An arginine projecting from a helix marked the binding site on the Asp23/Gls24 family envelope stress response protein of Spiroplasma. Beside it lay a hydrophobic patch and an exposed strand edge, and a 79-residue minibinder reached across these features. All structures and effects on binding described here were computed, and none was tested by experiment.

Target sequence: MLDQAAYDAINNAVVTVPGVISFANCSAKSEAEIKTSDITRAVEVLSTDVTSRVKVHIILINGVNIRDVVNEVQIRVKYELEKIEQFVRNYIVDIAVDDLEII

Starting binder sequence: QRIRFTFRDRSGRIYVLEFSDDGDYLYVRFWLAEDYEEDEEEVELDEEDEERFERLLDEMEELFVELIRRRRRRRRRRR

Modelled complex:
């Protein structure tokens, strides 16, 4: 799917955004399966020759401004991915919220 | 059966609410999609239409929160 460097870039971007609790399993079929620490379960990838569309699934703190947080995550993920590719591969970045957790 | 609402805000960001219910699990996802549509025609909105669209986006987000609450209530009942 993606290189390990790309997964590392996504992880570094996501863990820095306040309001994000964890990654979410995009293939979950029950609430118990939603939360994951395995980033490969949280990233959907569609690639062409020069473009990769990635959708990153996350869980947010219940009560945060959802749109502000997802916009910040998108910006950071796109930035980190562009840094590692040196403009060889274009990334289109979607950010999905699969759950809200009360803490 | 999957239901999807898609909304584009005034700055070109695309928000999607998608959900489906198979009876056991309520699939709910809210996501920001990067706008890649180059052939979409630009439509200028007056201030009244822009405010109406912003309220619709707020309602979509509120529905997402309510659907998450509904899923959470189902989990408690299945214990």
């Amino acid at each position: 799917m993606l290189d390990q460097a790309a997964y590392d870039a996504i992880n570094n971007a996501v863990v820095t955004v306040p309001g994000v609790i964890s990654f979410a399993n995009c293939s979950a079929k029950s609430e118990a399966e939603i939360k994951t620490s395995d980033i490969t379960r949280a990233v959907e990838v569609l690639s062409t020759d020069v473009t990769s569309r990635v959708k990153v699934h996350i869980i947010l703190i219940n009560g945060v401004n959802i749109r502000d947080v997802v916009n910040e995550v998108q910006i950071r993920v796109k930035y980190e991915l562009e840094k590692i590719e040196q403009f060889v591969r274009n990334y289109i970045v979607d950010i999905a919220v699969d759950d809200l957790e009360i803490i | 059966q999957r239901i999807r609402f898609t909304f584009r805000d005034r700055s070109g960001r695309i928000y999607v609410l998608e959900f489906s219910d198979d009876g056991d699990y309520l699939y709910v996802r809210f996501w920001l999609a990067e706008d890649y549509e180059e052939d979409e025609e630009e439509v200028e909105l007056d201030e009244e239409d822009e405010e109406r669209f912003e309220r619709l986006l707020d309602e979509m987000e509120e529905l997402f929160v309510e659907l998450i609450r509904r899923r959470r209530r189902r989990r408690r009942r299945r214990r």

The arginine was the target's R67. It formed salt bridges with E54, D58 and E61 on the binder's helix, while the binder's Y15, F30 and L57 packed around it. The binder's third strand paired with the target's strand edge, F30 and L32 making backbone hydrogen bonds to target V97 and I95. Farther along the binder's helix, F64, V65 and I68 covered target L100, and arginines met target E31 and D99. A script chose the changes, and each trial was built on and compared with the best design so far, called the parent.

The first trial made R13T+R29T+R71K+R75K, and predicted binding dropped sharply. In the parent, R13 on the second strand hydrogen-bonded to target N71, and R29 on the third reached target D98, H57 and the backbone of C26. The helix residues R71 and R75 formed salt bridges with target D99 and E31, respectively. Threonine lacks arginine's reach, and lysine keeps the charge with fewer hydrogen-bond donors. The variant could not be placed reliably on the target, however, so no particular lost contact could be blamed.

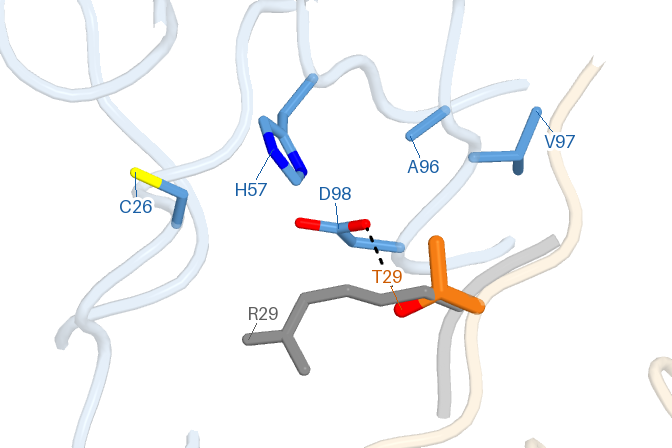
The binder's R29T near target C26, H57 and D98, with the old side chain gray, the new one orange and target residues blue. Throughout, dashed lines are the polar contacts of just the one model drawn; the discussion ignores those that don't recur across predictions.

The binder with Y15R+E54P was predicted to fall far short of the parent. Both positions had attended target R67: Y15 lay against it from the second strand while hydrogen-bonding to target N71, and E54 offered it a negative charge. No dependable pose emerged. Plausibly, the new arginine repelled the target's own, while proline removed a carboxylate and disturbed the helix.

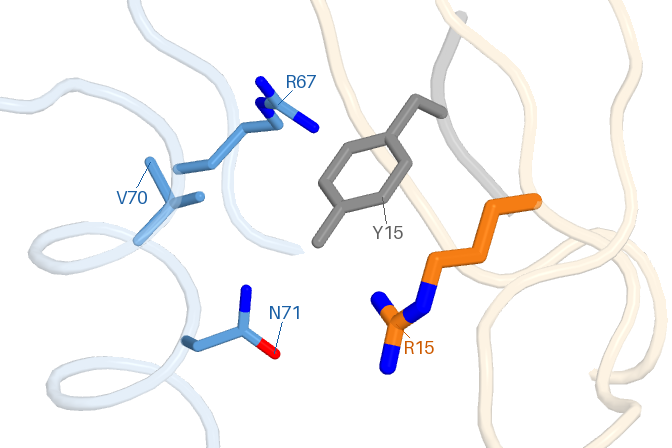
The binder's Y15R, overlaid on the parent's pose, with target R67, V70 and N71.

Modeled affinity with R13I+Y27L+W31G+E61M was severely compromised. On the third strand, W31 had rested on target K55 and A96, whereas Y27 had no lasting contact. The new complex was too uncertain to read, but glycine tends to destabilize strands, isoleucine could not repeat R13's hydrogen bond to target N71, and methionine could not repeat E61's salt bridge to target R67.

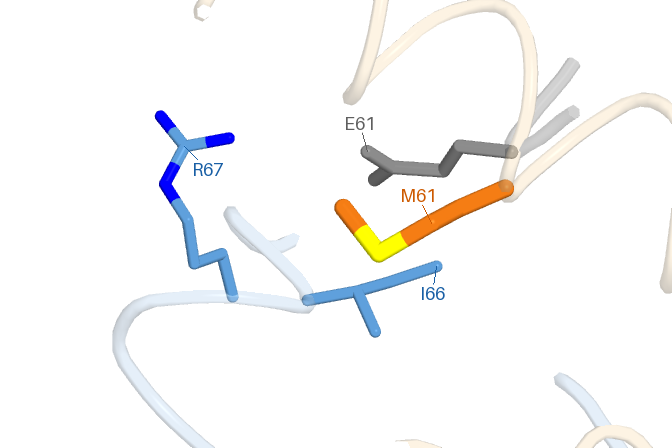
The binder's E61M beside target I66 and R67.

The fourth trial introduced F30Y+E34A+D58E+F64I, and computed binding fell steeply. E34, in the loop after the third strand, had formed a salt bridge with target K78 and hydrogen bonds to target Q74 and the backbone of V93. Alanine offered no polar side chain in its place. F30 and F64 had both touched target I66, where an added hydroxyl or a smaller, branched group may have fitted poorly, and D58E lengthened a partner of target R67. Without a trustworthy pose, these remained conjectures.

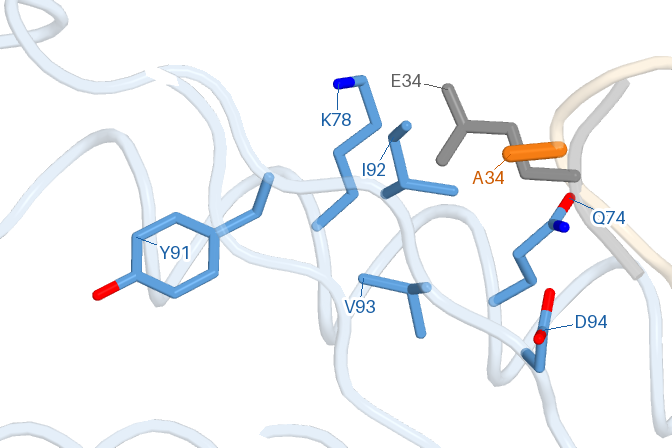
The binder's E34A among target Q74, K78, I92, V93 and D94.

With V28Y+W31Y+F64T+I68H, the binder greatly underperformed the parent in the prediction. F64 had sat on the hydrophobic patch of target I66, V97 and L100, with I68 also against L100, and more polar side chains would be expected to cover that surface less well. On the third strand, tyrosine added bulk where V28 had only grazed target V97 and D98, and replaced the larger ring on target K55 and A96. The variant's position was unresolved.

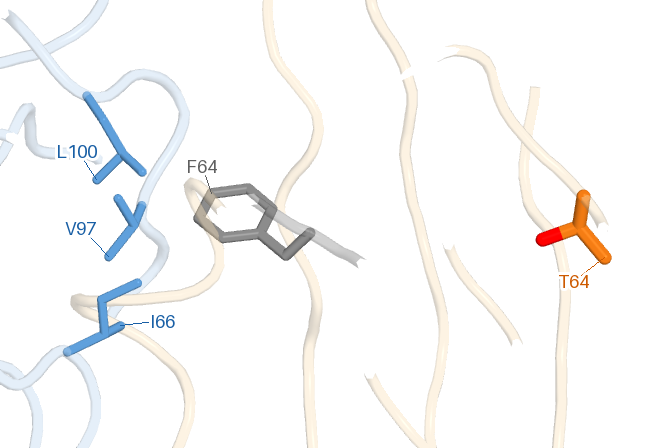
The binder's F64T, superposed on the parent's pose, with target I66, V97 and L100.

Predicted affinity for Y25R+E61Q+V65E+R72W was heavily reduced. No reliable complex was obtained, but the old contacts suggested mismatches. Y25R put a positive charge in a loop that had leaned on target K29 and S30, and V65E put a negative one where valine had met target L100. E61Q kept roughly the shape of a partner of target R67 but removed its charge, and R72W replaced a residue that had hydrogen-bonded to the target's L100 backbone.

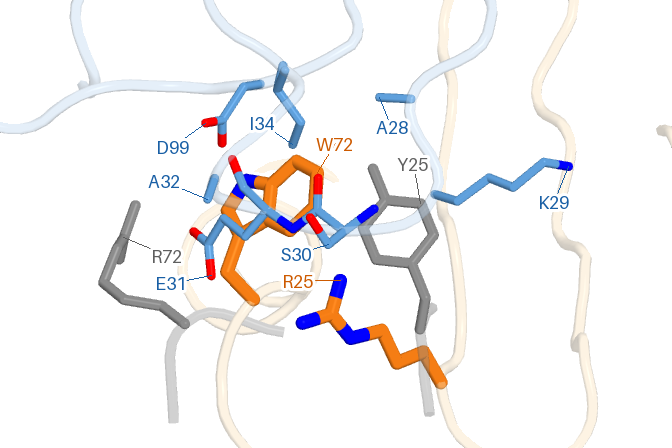
The binder's R72W and Y25R, laid onto the parent's pose, with target K29, S30, E31 and D99.

The seventh trial tested R13T+R29L+E34L+E61V, and modeled binding weakened greatly. Every change removed a charged side chain, from positions that had faced target N71, D98, K78 and R67, respectively. The model found no convincing arrangement. Hydrocarbon in place of the glutamates may have left the basic side chains of the target's helix poorly compensated.

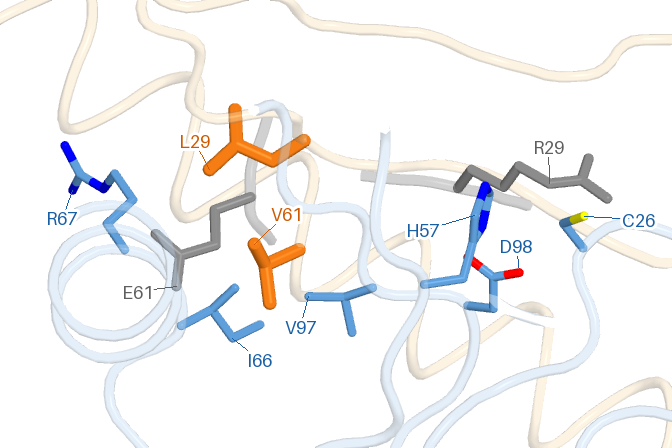
The binder's R29L and E61V, overlaid on the parent's pose, with target C26, H57, I66, R67 and D98.

The binder carrying Y15K+E34Q+I68A+R72I was computed to trail the parent by a wide margin. Lysine, like arginine before it, exchanged the ring of Y15 for a positive charge near target R67. Glutamine could still hydrogen-bond, but could not replace E34's salt bridge to target K78. The helix changes shortened side chains that had reached target L100 and I102. Again the pose was too doubtful to show which mattered.

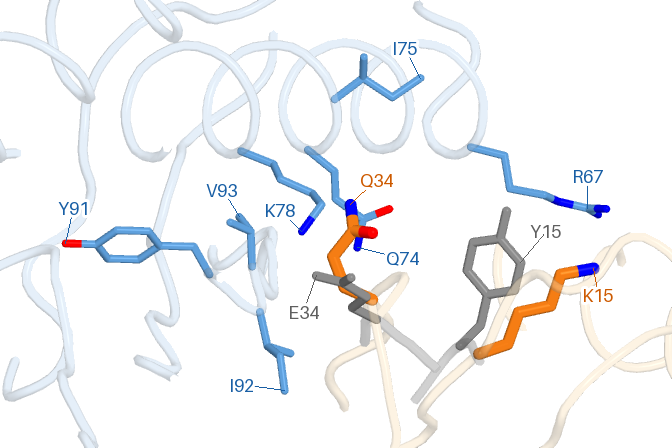
The binder's E34Q and Y15K with target R67, Q74, K78 and I92.

Expected affinity for R13Y+A33M+I68V+R75L was lower than the parent's. Y13 merely brushed target N71, without the old hydrogen bond, V68 barely reached target L100, and L75 lost contact with target E31. The binder's R72 also left target I102. In return, M33 on the third strand packed against target D94, while the binder's D22 gained a salt bridge to target K29 and its Y27 a hydrogen bond to the backbone of target A28. These gains apparently did not repay the losses.

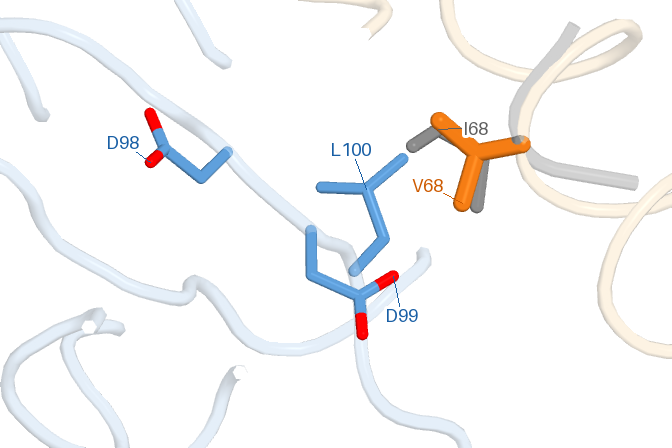
The binder's I68V near target D98, D99 and L100.

The tenth trial applied E34I+V65W+R72N+R75H, still to the starting design, and predicted binding declined drastically. Isoleucine removed the carboxylate facing target K78, and tryptophan demanded much more room beside target L100. Shorter, largely neutral residues replaced the arginines that had reached the target's L100 backbone and E31. No credible pose was available to separate these effects.

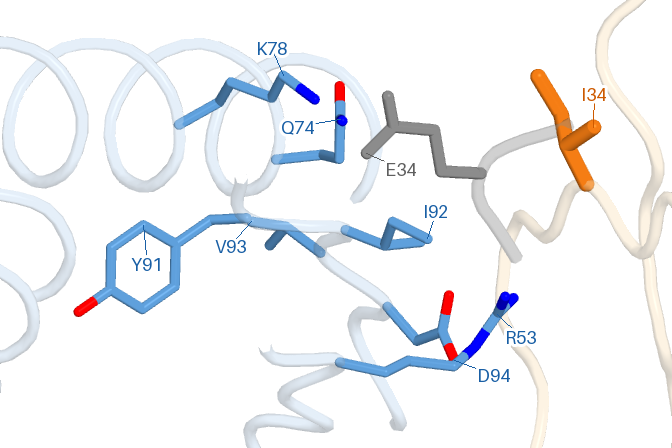
The binder's E34I, superposed on the parent's pose, with target R53, Q74, K78, I92 and D94.

The binder with Y25F+W31Q+A33R+R75A was predicted to outbind the parent, and all four changes were carried forward. F25 kept the loop's contacts with target K29 and S30 and added target I34, a suitable neighbor for a ring without a hydroxyl. Q31 stayed against target A96 and hydrogen-bonded to target K55, on which tryptophan had only rested. A75 still touched target E31 without the salt bridge, and the binder's R72 gained a salt bridge to target D99.

There were apparent costs as well. R33 packed against target D94 but brought its charge close to target R53, while the binder's E34 lost its hydrogen bond to target Q74 and its R72 parted from target I102. The added nonpolar contact and new polar pairings may have outweighed these, though no single change could be credited.

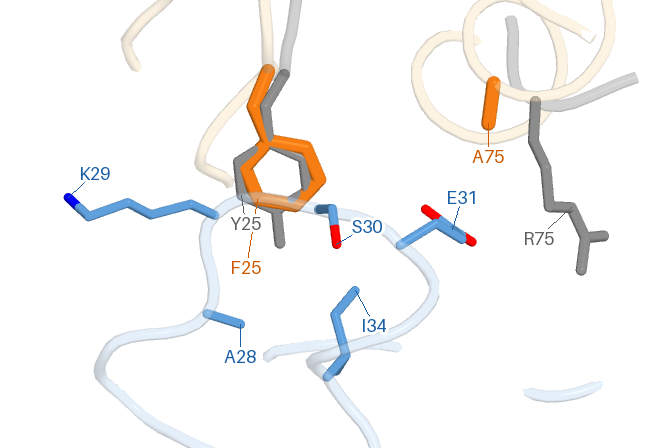
The binder's Y25F and R75A with target K29, S30, E31 and I34.

Computed affinity for Q31E+L57M was essentially unaltered, and the parent was kept. The binder's new glutamate formed a salt bridge with target K55, and M57 lay against target R67 as leucine had. Elsewhere, the binder's R33 no longer crowded target R53, but its R29 lost the hydrogen bond to target C26 and its I68 slipped from target L100. Since charges pay to shed water, the salt bridge may have been worth little more than the neutral hydrogen bond it replaced.

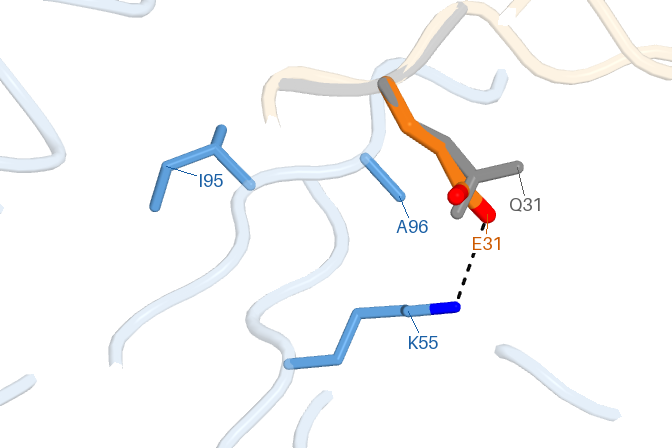
The binder's Q31E beside target K55, I95 and A96.

The thirteenth trial made F7I+F53L, and modeled binding rose, so this variant became the parent. Position 7 lay on the binder's first strand and position 53 on its helix, and neither had steady contact with the target before or after. The contacts did not explain the gain. Smaller aliphatic side chains may have improved the binder's own packing.

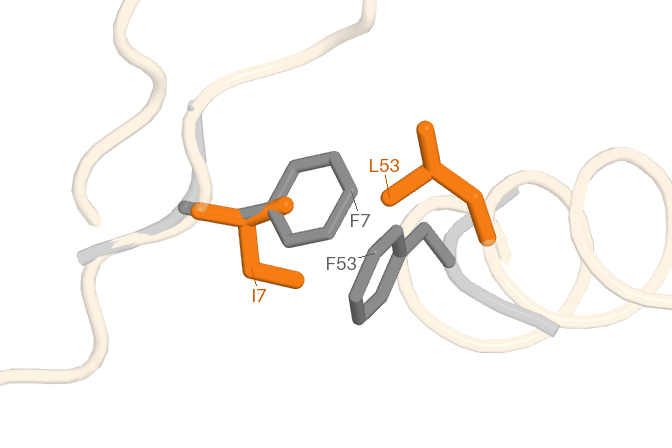
The binder's F7I and F53L, with no target residue near enough to draw.

With R33K+E61W, the binder was predicted to perform far below the parent. K33 behaved much like arginine, touching target D94 and remaining near target R53. W61 settled against target I66 and L100 and gave up the salt bridge to target R67. More distant contacts also disappeared: the binder's E34 backbone with target R53, its Y36 with target I92, and its A75 with target E31. The likeliest reading was that hydrophobic bulk could not stand in for the acid at position 61, although that change was not tested alone.

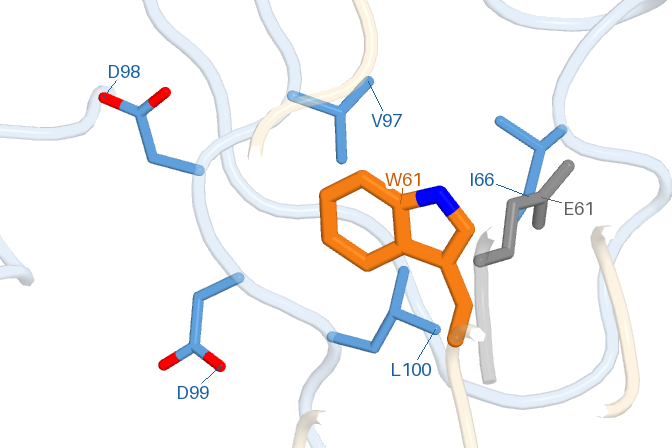
The binder's E61W, with the parent laid onto the new pose, near target I66, V97 and L100.

Predicted affinity for I68V+R72K stayed about level, and neither change was retained. I68 only skimmed the target around D99 and L100 in this parent, so valine had little to lose. K72 gave up the hydrogen bond to the target's L100 backbone, but kept the salt bridge to target D99 and added one to target E31. Either basic side chain seemed to suit this acidic corner.

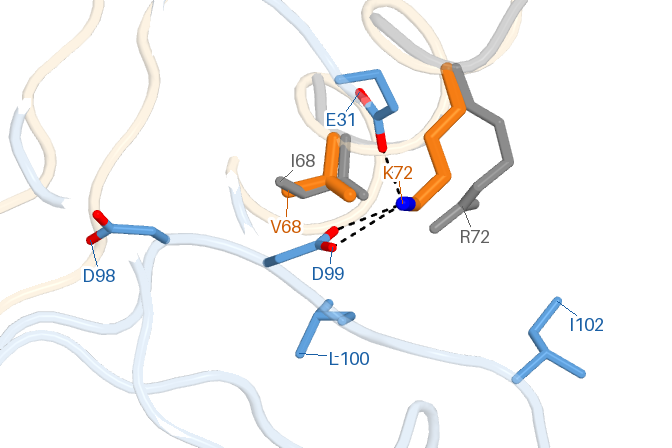
The binder's R72K and I68V with target E31, D99, L100 and I102.

The sixteenth trial introduced R29N+E61D, and computed binding held roughly steady, leaving the parent in place. N29 still touched target D98 but lost that salt bridge and the contacts with target C26 and H57, and the binder's V65 came away from target L100. D61, though shorter, preserved both the packing and the salt bridge with target R67. This suggested that charge mattered more than length at position 61, and that R29 was less essential than its contacts implied.

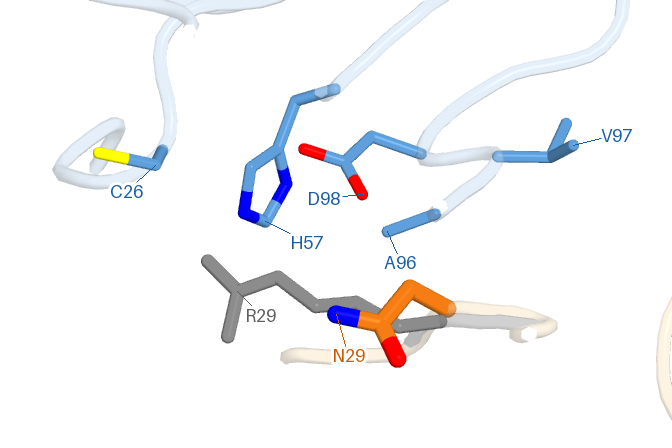
The binder's R29N near target C26, H57 and D98.

The binder with E61R+R72H was expected to bind far more weakly than the parent. E61R reversed a charge that had paired with target R67, and the mostly neutral histidine was a poor substitute in R72's salt bridge to target D99. No pose could be trusted, but the result agreed with every other trial that removed the acid from position 61.

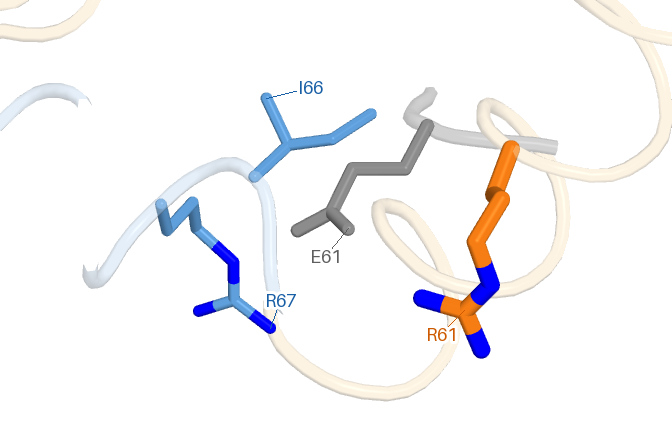
The binder's E61R, overlaid on the parent's pose, beside target I66 and R67.

The best design overall was that of the thirteenth trial, which carried F7I+Y25F+W31Q+A33R+F53L+R75A. Its interface was modeled with confidence, and it was predicted to bind better than the starting design.

Final binder sequence: QRIRFTIRDRSGRIYVLEFSDDGDFLYVRFQLREDYEEDEEEVELDEEDEERLERLLDEMEELFVELIRRRRRRARRRR

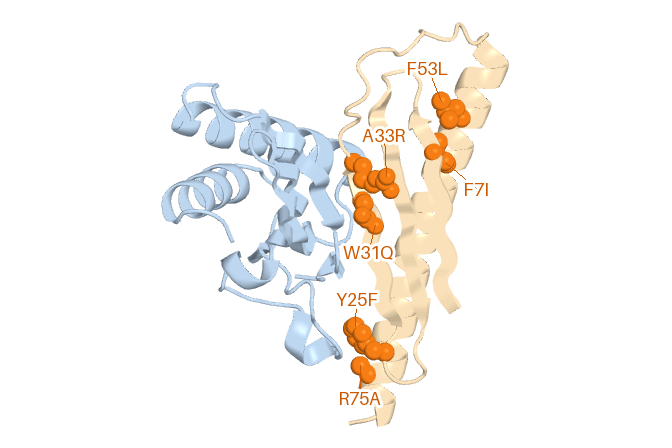
The whole final complex, with the target pale blue, the binder pale orange and the side chains that differ from the start as orange spheres.

Taken together, the predictions favored a binder that surrounded target R67 with acids at positions 54, 58 and 61 and with packing from Y15, F30 and a leucine or methionine at 57. Position 61 gave the clearest pattern: glutamate or aspartate served, while every variant with a neutral or positive residue there fared much worse. The favored designs also kept F30 and L32 paired with the target's strand edge, E34 against target K78, R13 and Y15 hydrogen-bonded to target N71, and nonpolar F64 and V65 at the patch around target L100.

At the margins, the predictions favored a combination of phenylalanine at 25 near target I34, a polar partner at 31 for target K55, and basic residues at 71 and 72 for target E31 and D99. Binder positions 29, 68 and 75 accepted some smaller residues. The changes to avoid were loss of the acid at 34 or 61, a positive charge at 15, replacement of R13, and loss of the ring at 64. Because every trial combined changes, each of these preferences remained an inference.